Designing a minibinder for a plant RING-type E3 ubiquitin transferase

The target is a RING-type E3 ubiquitin transferase from Pentapetalae.

Target sequence: MQQGASDADLNILPKYRFQASKDEEKANIAAGTMVPIETSSGYMANDQILSSEDAECCICLCPYEDGTELHALPCNHHFHSTCIVKWLKMNATCPLCKYNILKGNDQV

Starting binder: NRELIRLTEVFLKKLKEYAENGGDYEELKDLIDEVLEIFPDSEEARKLKKNSKKKLRKGSKRAFQYLYVSFQFLRMMLIQEMQ

This is the structural model for those sequences.
Amino acid sequence: MQQGASDADLNILPKYRFQASKDEEKANIAAGTMVPIETSSGYMANDQILSSEDAECCICLCPYEDGTELHALPCNHHFHSTCIVKWLKMNATCPLCKYNILKGNDQV
Amino acid sequence: NRELIRLTEVFLKKLKEYAENGGDYEELKDLIDEVLEIFPDSEEARKLKKNSKKKLRKGSKRAFQYLYVSFQFLRMMLIQEMQ
């Protein structure tokens, strides 16, 4: 069941840019926001606010920094773009919930 | 490989922090044994194994899940390098 994703599979994943919170009092509660970078497919994506606990990549164990590119998977889990690309090339499932990006809802 | 070395260092630091903050002993012991299977010469993992002891659990399930995922990433990268 271990399949890697192709470059084409990875290129269609939504990209976001992390905007760190500028309000120092609120940085403890909401570390920042995932802001969509490109919705060339006409896809309407909303900003996503991340708590301090959520603003961390589970692959490299490093917190998100201002300006960092992120990917979100269809299961709504997020990661550094560089980290998740490497993971998905080796295993096309979400590291946290095992959602398979190659099978999604289309492979009923 | 510099990236693999750096990832390993971050992982071991976080593992140590989990152990020091009263992580779940049963999960921690099993993970450290898996780490030693991959990195048998790791002084940090050997020290953690020796210093681990049973105590009341306050371990975060989220923190452990993150450690487990990060370790699986390291394992997969090592396997890929050896091929």

Every structure and binding outcome here comes from computation, and none has been measured.

The starting binder is our first reference. In its helix 4, Y66 rests against the target's E56, C58, L61 and L96, and F73 against I59, K86, W87 and M90. Is Y66W with F73L beneficial, detrimental or neutral? Highly detrimental, by prediction. The mutant cannot be placed on the target with confidence. Reshaping both aromatic side chains may spoil the fit, but we cannot separate their effects.

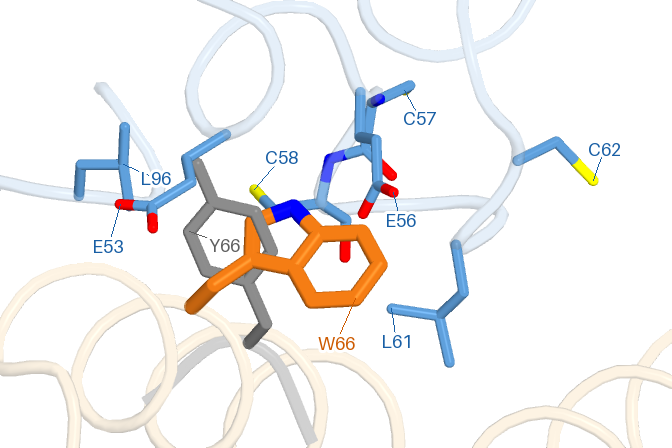
Y66W near the target's E56, C58, L61 and L96, with the old side chain gray, the new one orange and target residues blue. These views use one predicted model apiece and draw its polar contacts as dashes; the text goes by what most predictions agree on, which may be fewer bonds.

Also in helix 4, Q72 touches the target's W87. Does Q72P help, hurt or make no difference? It is predicted to hurt badly. Proline only grazes W87, and the binder's V69 and F73 lose W87 and M90 respectively, although helix 1 gains contacts. Proline lacks the backbone hydrogen a helix needs, so it probably distorts this one.

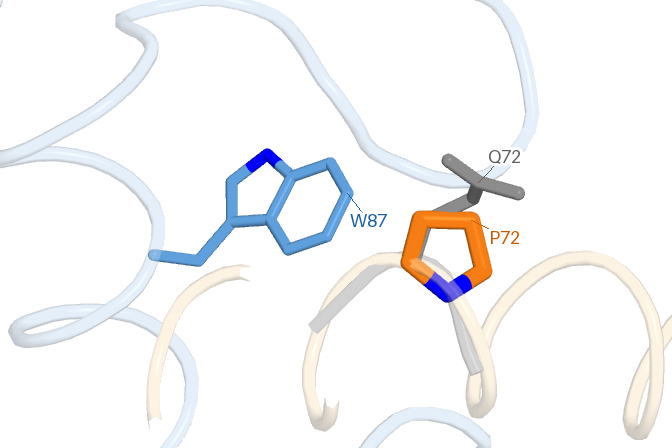
Q72P beside the target's W87.

Return to Y66, spread across the target's E56, C58, L61 and L96. What does Y66V do to the interaction? It loosens it, in the model. Valine keeps only C58, while the binder's R62 loses E53 and its V69 loses C58. A short side chain apparently cannot cover this patch.

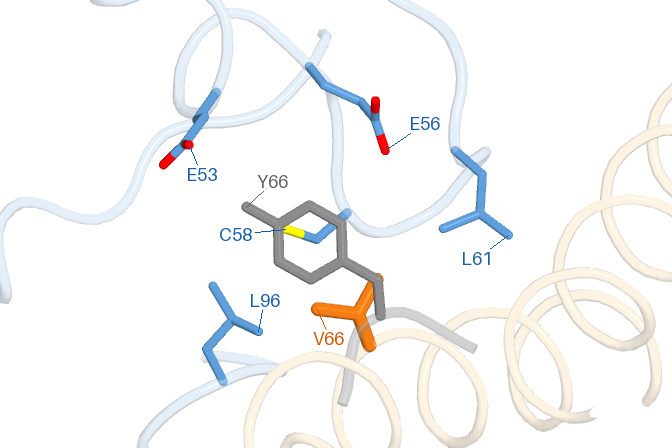
Y66V with the target's E56, C58, L61 and L96.

R62, in helix 4, lies against the target's E53 and D54, hydrogen-bonding to the backbone of the first and forming a salt bridge with the second. Does R62N raise binding? It doesn't; predicted binding falls. Asparagine makes no lasting contact, probably because it lacks the reach and positive charge that suit this acidic loop.

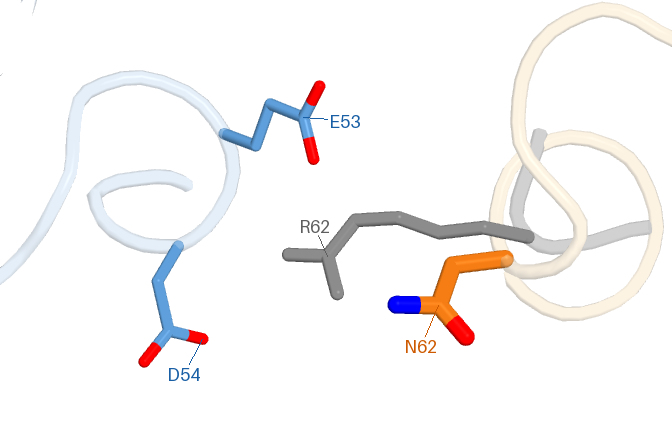
R62N near the target's E53 and D54.

Now combine R62Q, at that same contact with E53 and D54, with V10A in helix 1, where valine just brushes the target's C60, L61 and C62. Could this cost the binder some grip? Yes, the predicted grip loosens. Alanine still brushes C60 and L61, and glutamine hydrogen-bonds to D54. Losing the arginine's salt bridge is a plausible cause, though V10A may contribute.

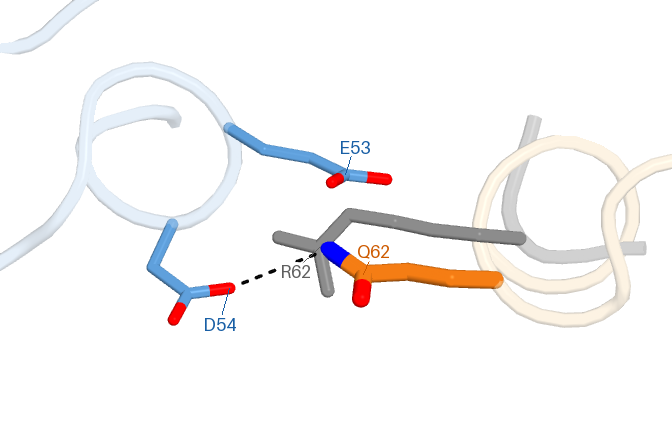
R62Q near the target's E53 and D54.

S70, in helix 4, touches the target's L61 and hydrogen-bonds to the backbone of I59, while F73 meets I59, K86, W87 and M90. Which label suits S70F with F73W: beneficial, detrimental or neutral? Detrimental, with a large predicted loss. No reliable bound arrangement emerges. Two larger side chains a turn apart may crowd the interface.

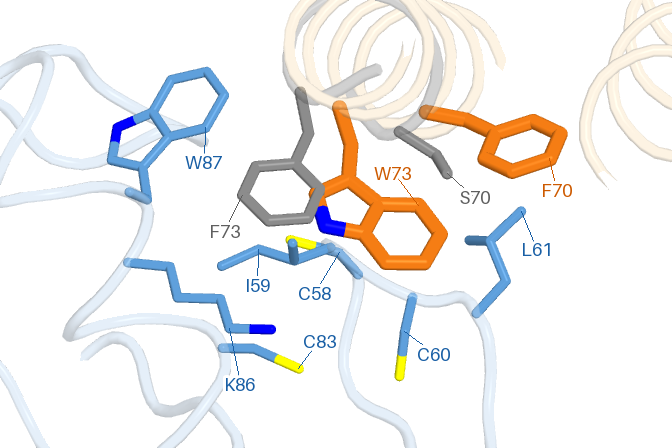
F73W and S70F near the target's I59, L61, K86 and W87.

The binder's E3, in helix 1, forms a salt bridge with the target's K86, as R62 does with D54. How would you rate E3R with R62V? The pair hurts predicted binding. R3 only skims the target's T82 and C83, and V62 finds no stable partner. Both salt bridges disappear, and either loss could explain the decline.

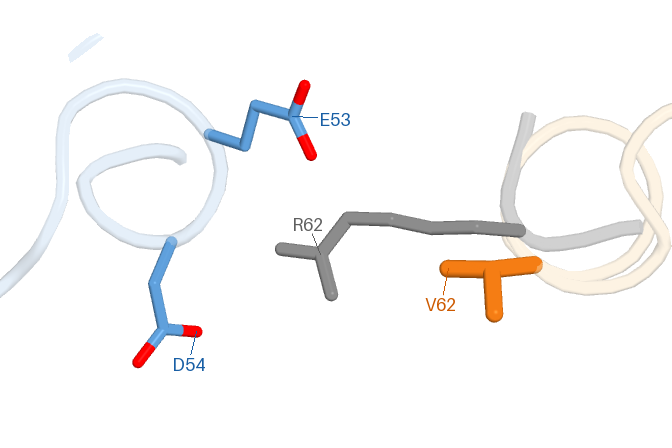
R62V near the target's E53 and D54.

Next come S70V and M77W, both in helix 4. Serine meets the target's L61 and the I59 backbone, while methionine lightly touches M90. What happens to the interaction? It loosens greatly in the prediction. Valine keeps L61 but has no hydroxyl for the hydrogen bond, and tryptophan merely grazes K86 and M90. These modest contact changes do not explain so large a drop.

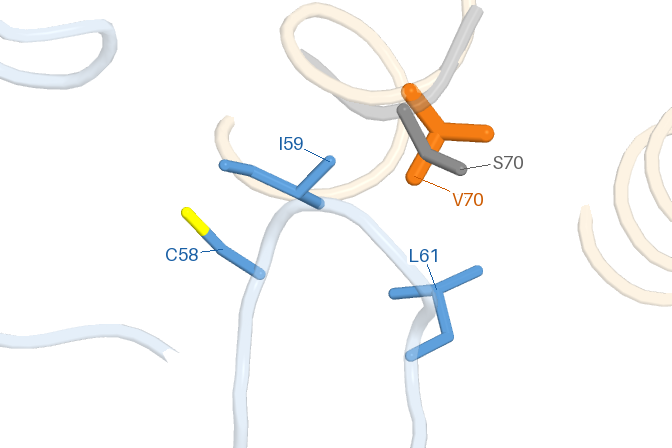
S70V with the target's C58, I59 and L61.

Q65, in helix 4, leans on the target's L96 and hydrogen-bonds to its backbone. Does Q65R raise binding? It doesn't; predicted binding is about flat, and the reference stays. Arginine reproduces both contacts, suggesting that a long side chain with a hydrogen-bond donor suffices here.

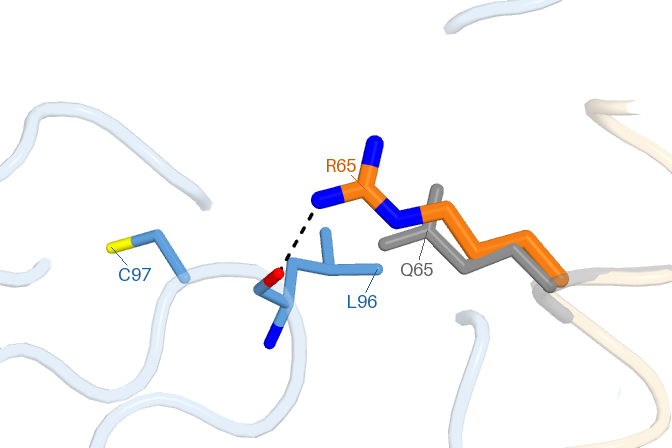
Q65R beside the target's L96 and C97.

Consider Y66 again, with its target partners E56, C58, L61 and L96. Could Y66L cost some grip? Yes, the modelled grip loosens sharply. Like valine, leucine keeps only C58, and the binder's R62 and V69 again lose contacts. Being hydrophobic seems insufficient without tyrosine's broad ring. The contacts do not show why leucine fares worse than valine.

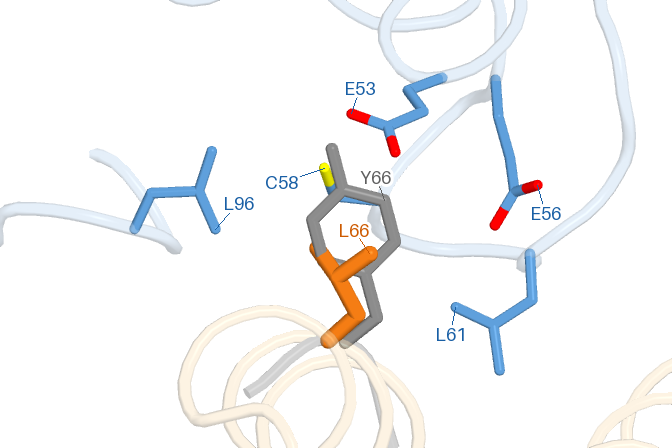
Y66L with the target's E56, C58, L61 and L96.

V69, in helix 4, nestles among the target's C58, I59, W87 and P95, and R62 holds E53 and D54. Is R62E with V69S beneficial, detrimental or neutral? The prediction is strongly detrimental. The complex no longer has a trustworthy structure. An acid facing acids and a hydroxyl in a hydrophobic pocket are both likely liabilities.

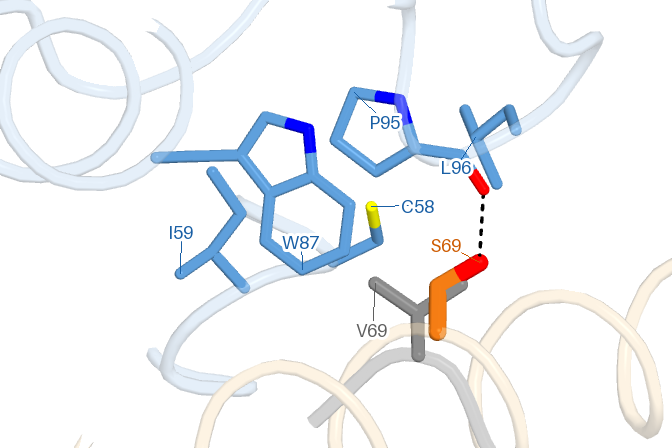
V69S among the target's C58, I59, W87 and P95.

In helix 4, L67 has only a light contact with the target's L61, while M76 lies against W87 and M90. Will L67P with M76Y help, hurt or change nothing? It hurts severely in the computation. The binder's placement becomes uncertain. Proline may disrupt the helix, although the bulkier tyrosine could also be responsible.

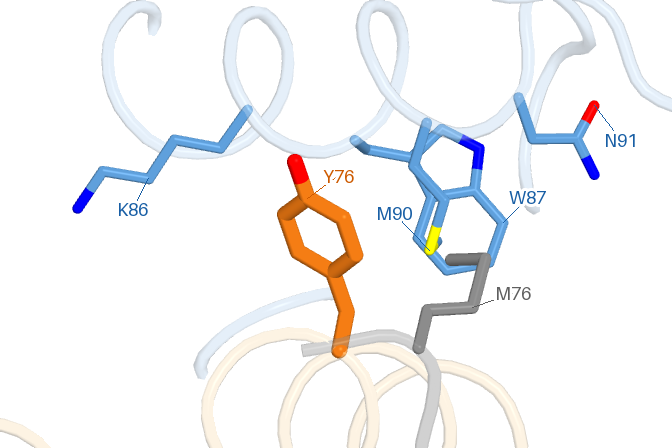
M76Y near the target's K86, W87, M90 and N91.

S52, in helix 3, has no consistent target contact, and Q72 touches the target's W87. What do S52A and Q72E together do to the interaction? They tighten it, by prediction, and this mutant becomes the reference. Glutamate keeps W87, and alanine just reaches L61. The larger change lies elsewhere: helix 1 gives up its contacts with K86, C60 and L61, while L48 and N51 of helix 3 settle against L61, with N51 hydrogen-bonding to its backbone. This handover may underlie the gain, but neither mutation can be credited alone.

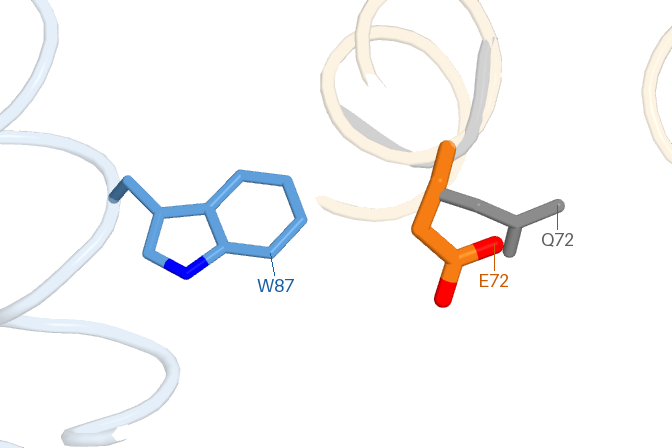
Q72E beside the target's W87.

In this reference, L48 of helix 3 rests on the target's L61. Does L48I raise binding? It does, in the model, and we carry it forward as the new reference. Isoleucine contacts C60 instead, and the binder's E44 gains a salt bridge with K86. Meanwhile its Y66 loses L61 and its S70 loses the hydrogen bond to I59. The different branching may seat helix 3 well enough to outweigh those losses.

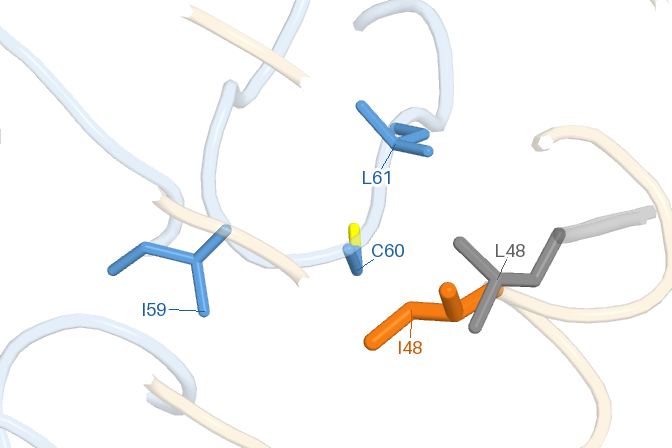
L48I with the target's I59, C60 and L61.

F73 still spans the target's I59, K86, W87 and M90. Could F73S cost the binder some grip? Yes, the grip is predicted to loosen. Serine keeps only W87, and added contacts from the binder's K55 and R62 do not compensate. A small polar side chain probably leaves this largely hydrophobic surface uncovered.

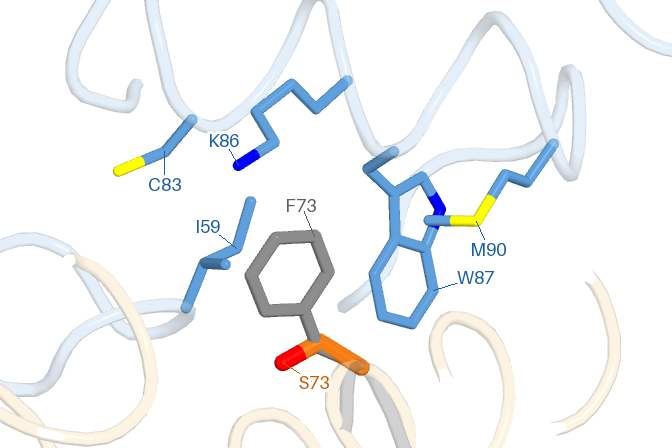
F73S with the target's I59, K86, W87 and M90.

S70 now touches only the target's L61, and Q80, farther along helix 4, meets M90. Would you call S70R with Q80E beneficial, detrimental or neutral? Detrimental, by a wide predicted margin. Arginine keeps L61 and restores the hydrogen bond to I59, but glutamate scarcely reaches M90, and the binder's E44 and I48 lose K86 and C60. The long arginine may displace helix 3, though Q80E could share the blame.

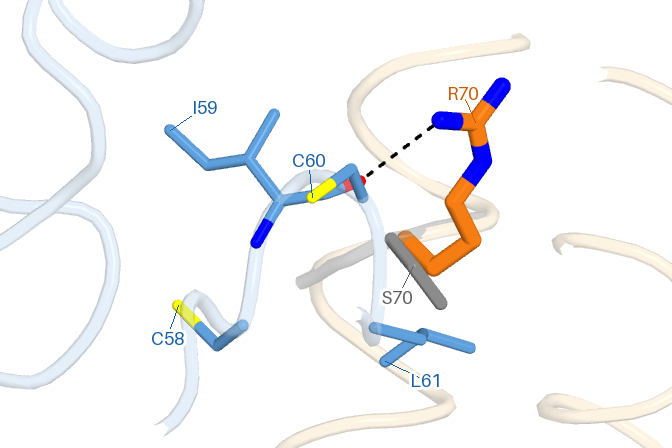
S70R with the target's I59, C60 and L61.

R62 now forms salt bridges with both E53 and D54 of the target, and E72 touches W87. Does R62Y with E72L help, hurt or leave things level? It hurts predicted binding greatly. Leucine keeps W87, but tyrosine holds neither acid. Helix 1 regains its old contacts, while E44, K47 and I48 of helix 3 lose theirs. Both the missing positive charge and this reversal may matter.

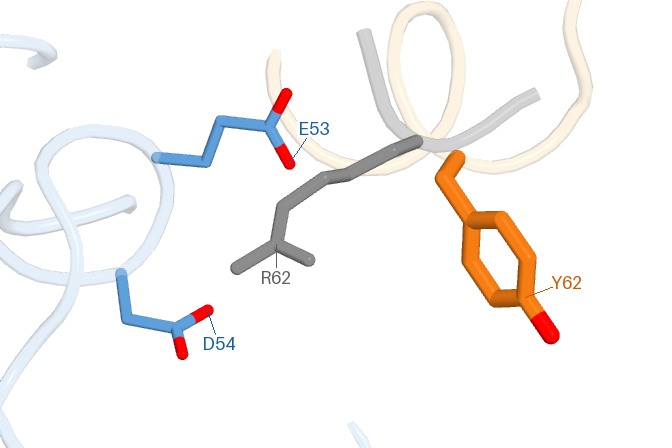
R62Y near the target's E53 and D54.

E44, in helix 3, forms its salt bridge with the target's K86, and F73 meets I59, K86, W87 and M90. What do E44L and F73W do to the interaction? They loosen it greatly, as modelled. Leucine trades the salt bridge for contact with I59 and C60, tryptophan misses I59, and the binder's Q80 loses M90. Its S70 gains hydrogen bonds and its E72 a salt bridge with the target's K98, yet these apparently cannot make up for the lost charge pair or altered ring fit.

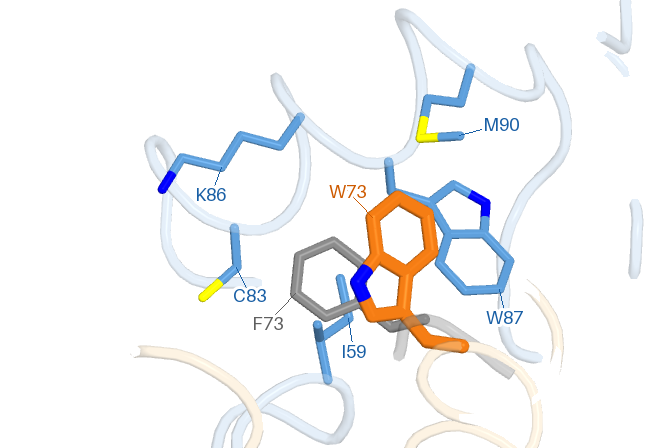
F73W with the target's I59, K86, W87 and M90.

The best design carries L48I, S52A and Q72E. It is predicted to bind far better than the start, with a confidently modelled interface.

Final binder: NRELIRLTEVFLKKLKEYAENGGDYEELKDLIDEVLEIFPDSEEARKIKKNAKKKLRKGSKRAFQYLYVSFEFLRMMLIQEMQ

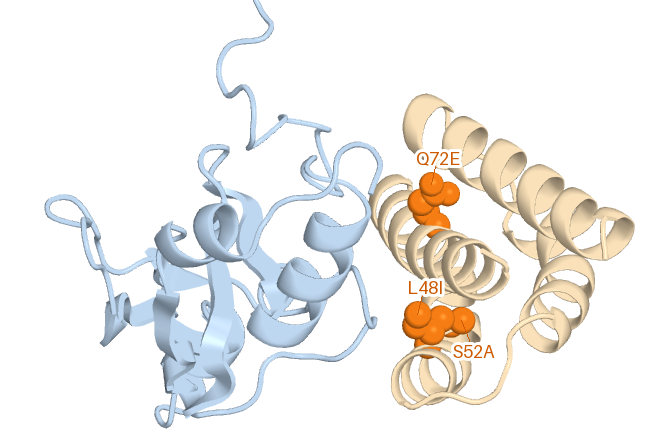
The final complex, with the target pale blue, the binder pale orange and side chains that differ from the start as orange spheres.

So what does this target want? The predictions favor an intact helix 4 with a long, positive side chain, R62, facing the target's E53 and D54. They favor aromatic rings of the original sizes: Y66 over E56, C58 and L96, and F73 over I59, K86, W87 and M90. In the best design, a compact hydrophobic V69 sits between them, S70 stays small, and M76, M77 and Q80 cover the target's M90, although these positions were changed only in pairs. Either glutamine or arginine at binder position 65 can hold the target's L96 backbone.

They also favor helix 3 as the second contact surface, with the acidic E44 at the target's K86, the branched I48 at C60 and the polar N51 at the L61 backbone, in a binder that carries A52 and E72 together. They argue against proline in helix 4, removing the positive charge at 62, shrinking 66 or 73, and adding bulk at 70, though that last warning rests on double mutants.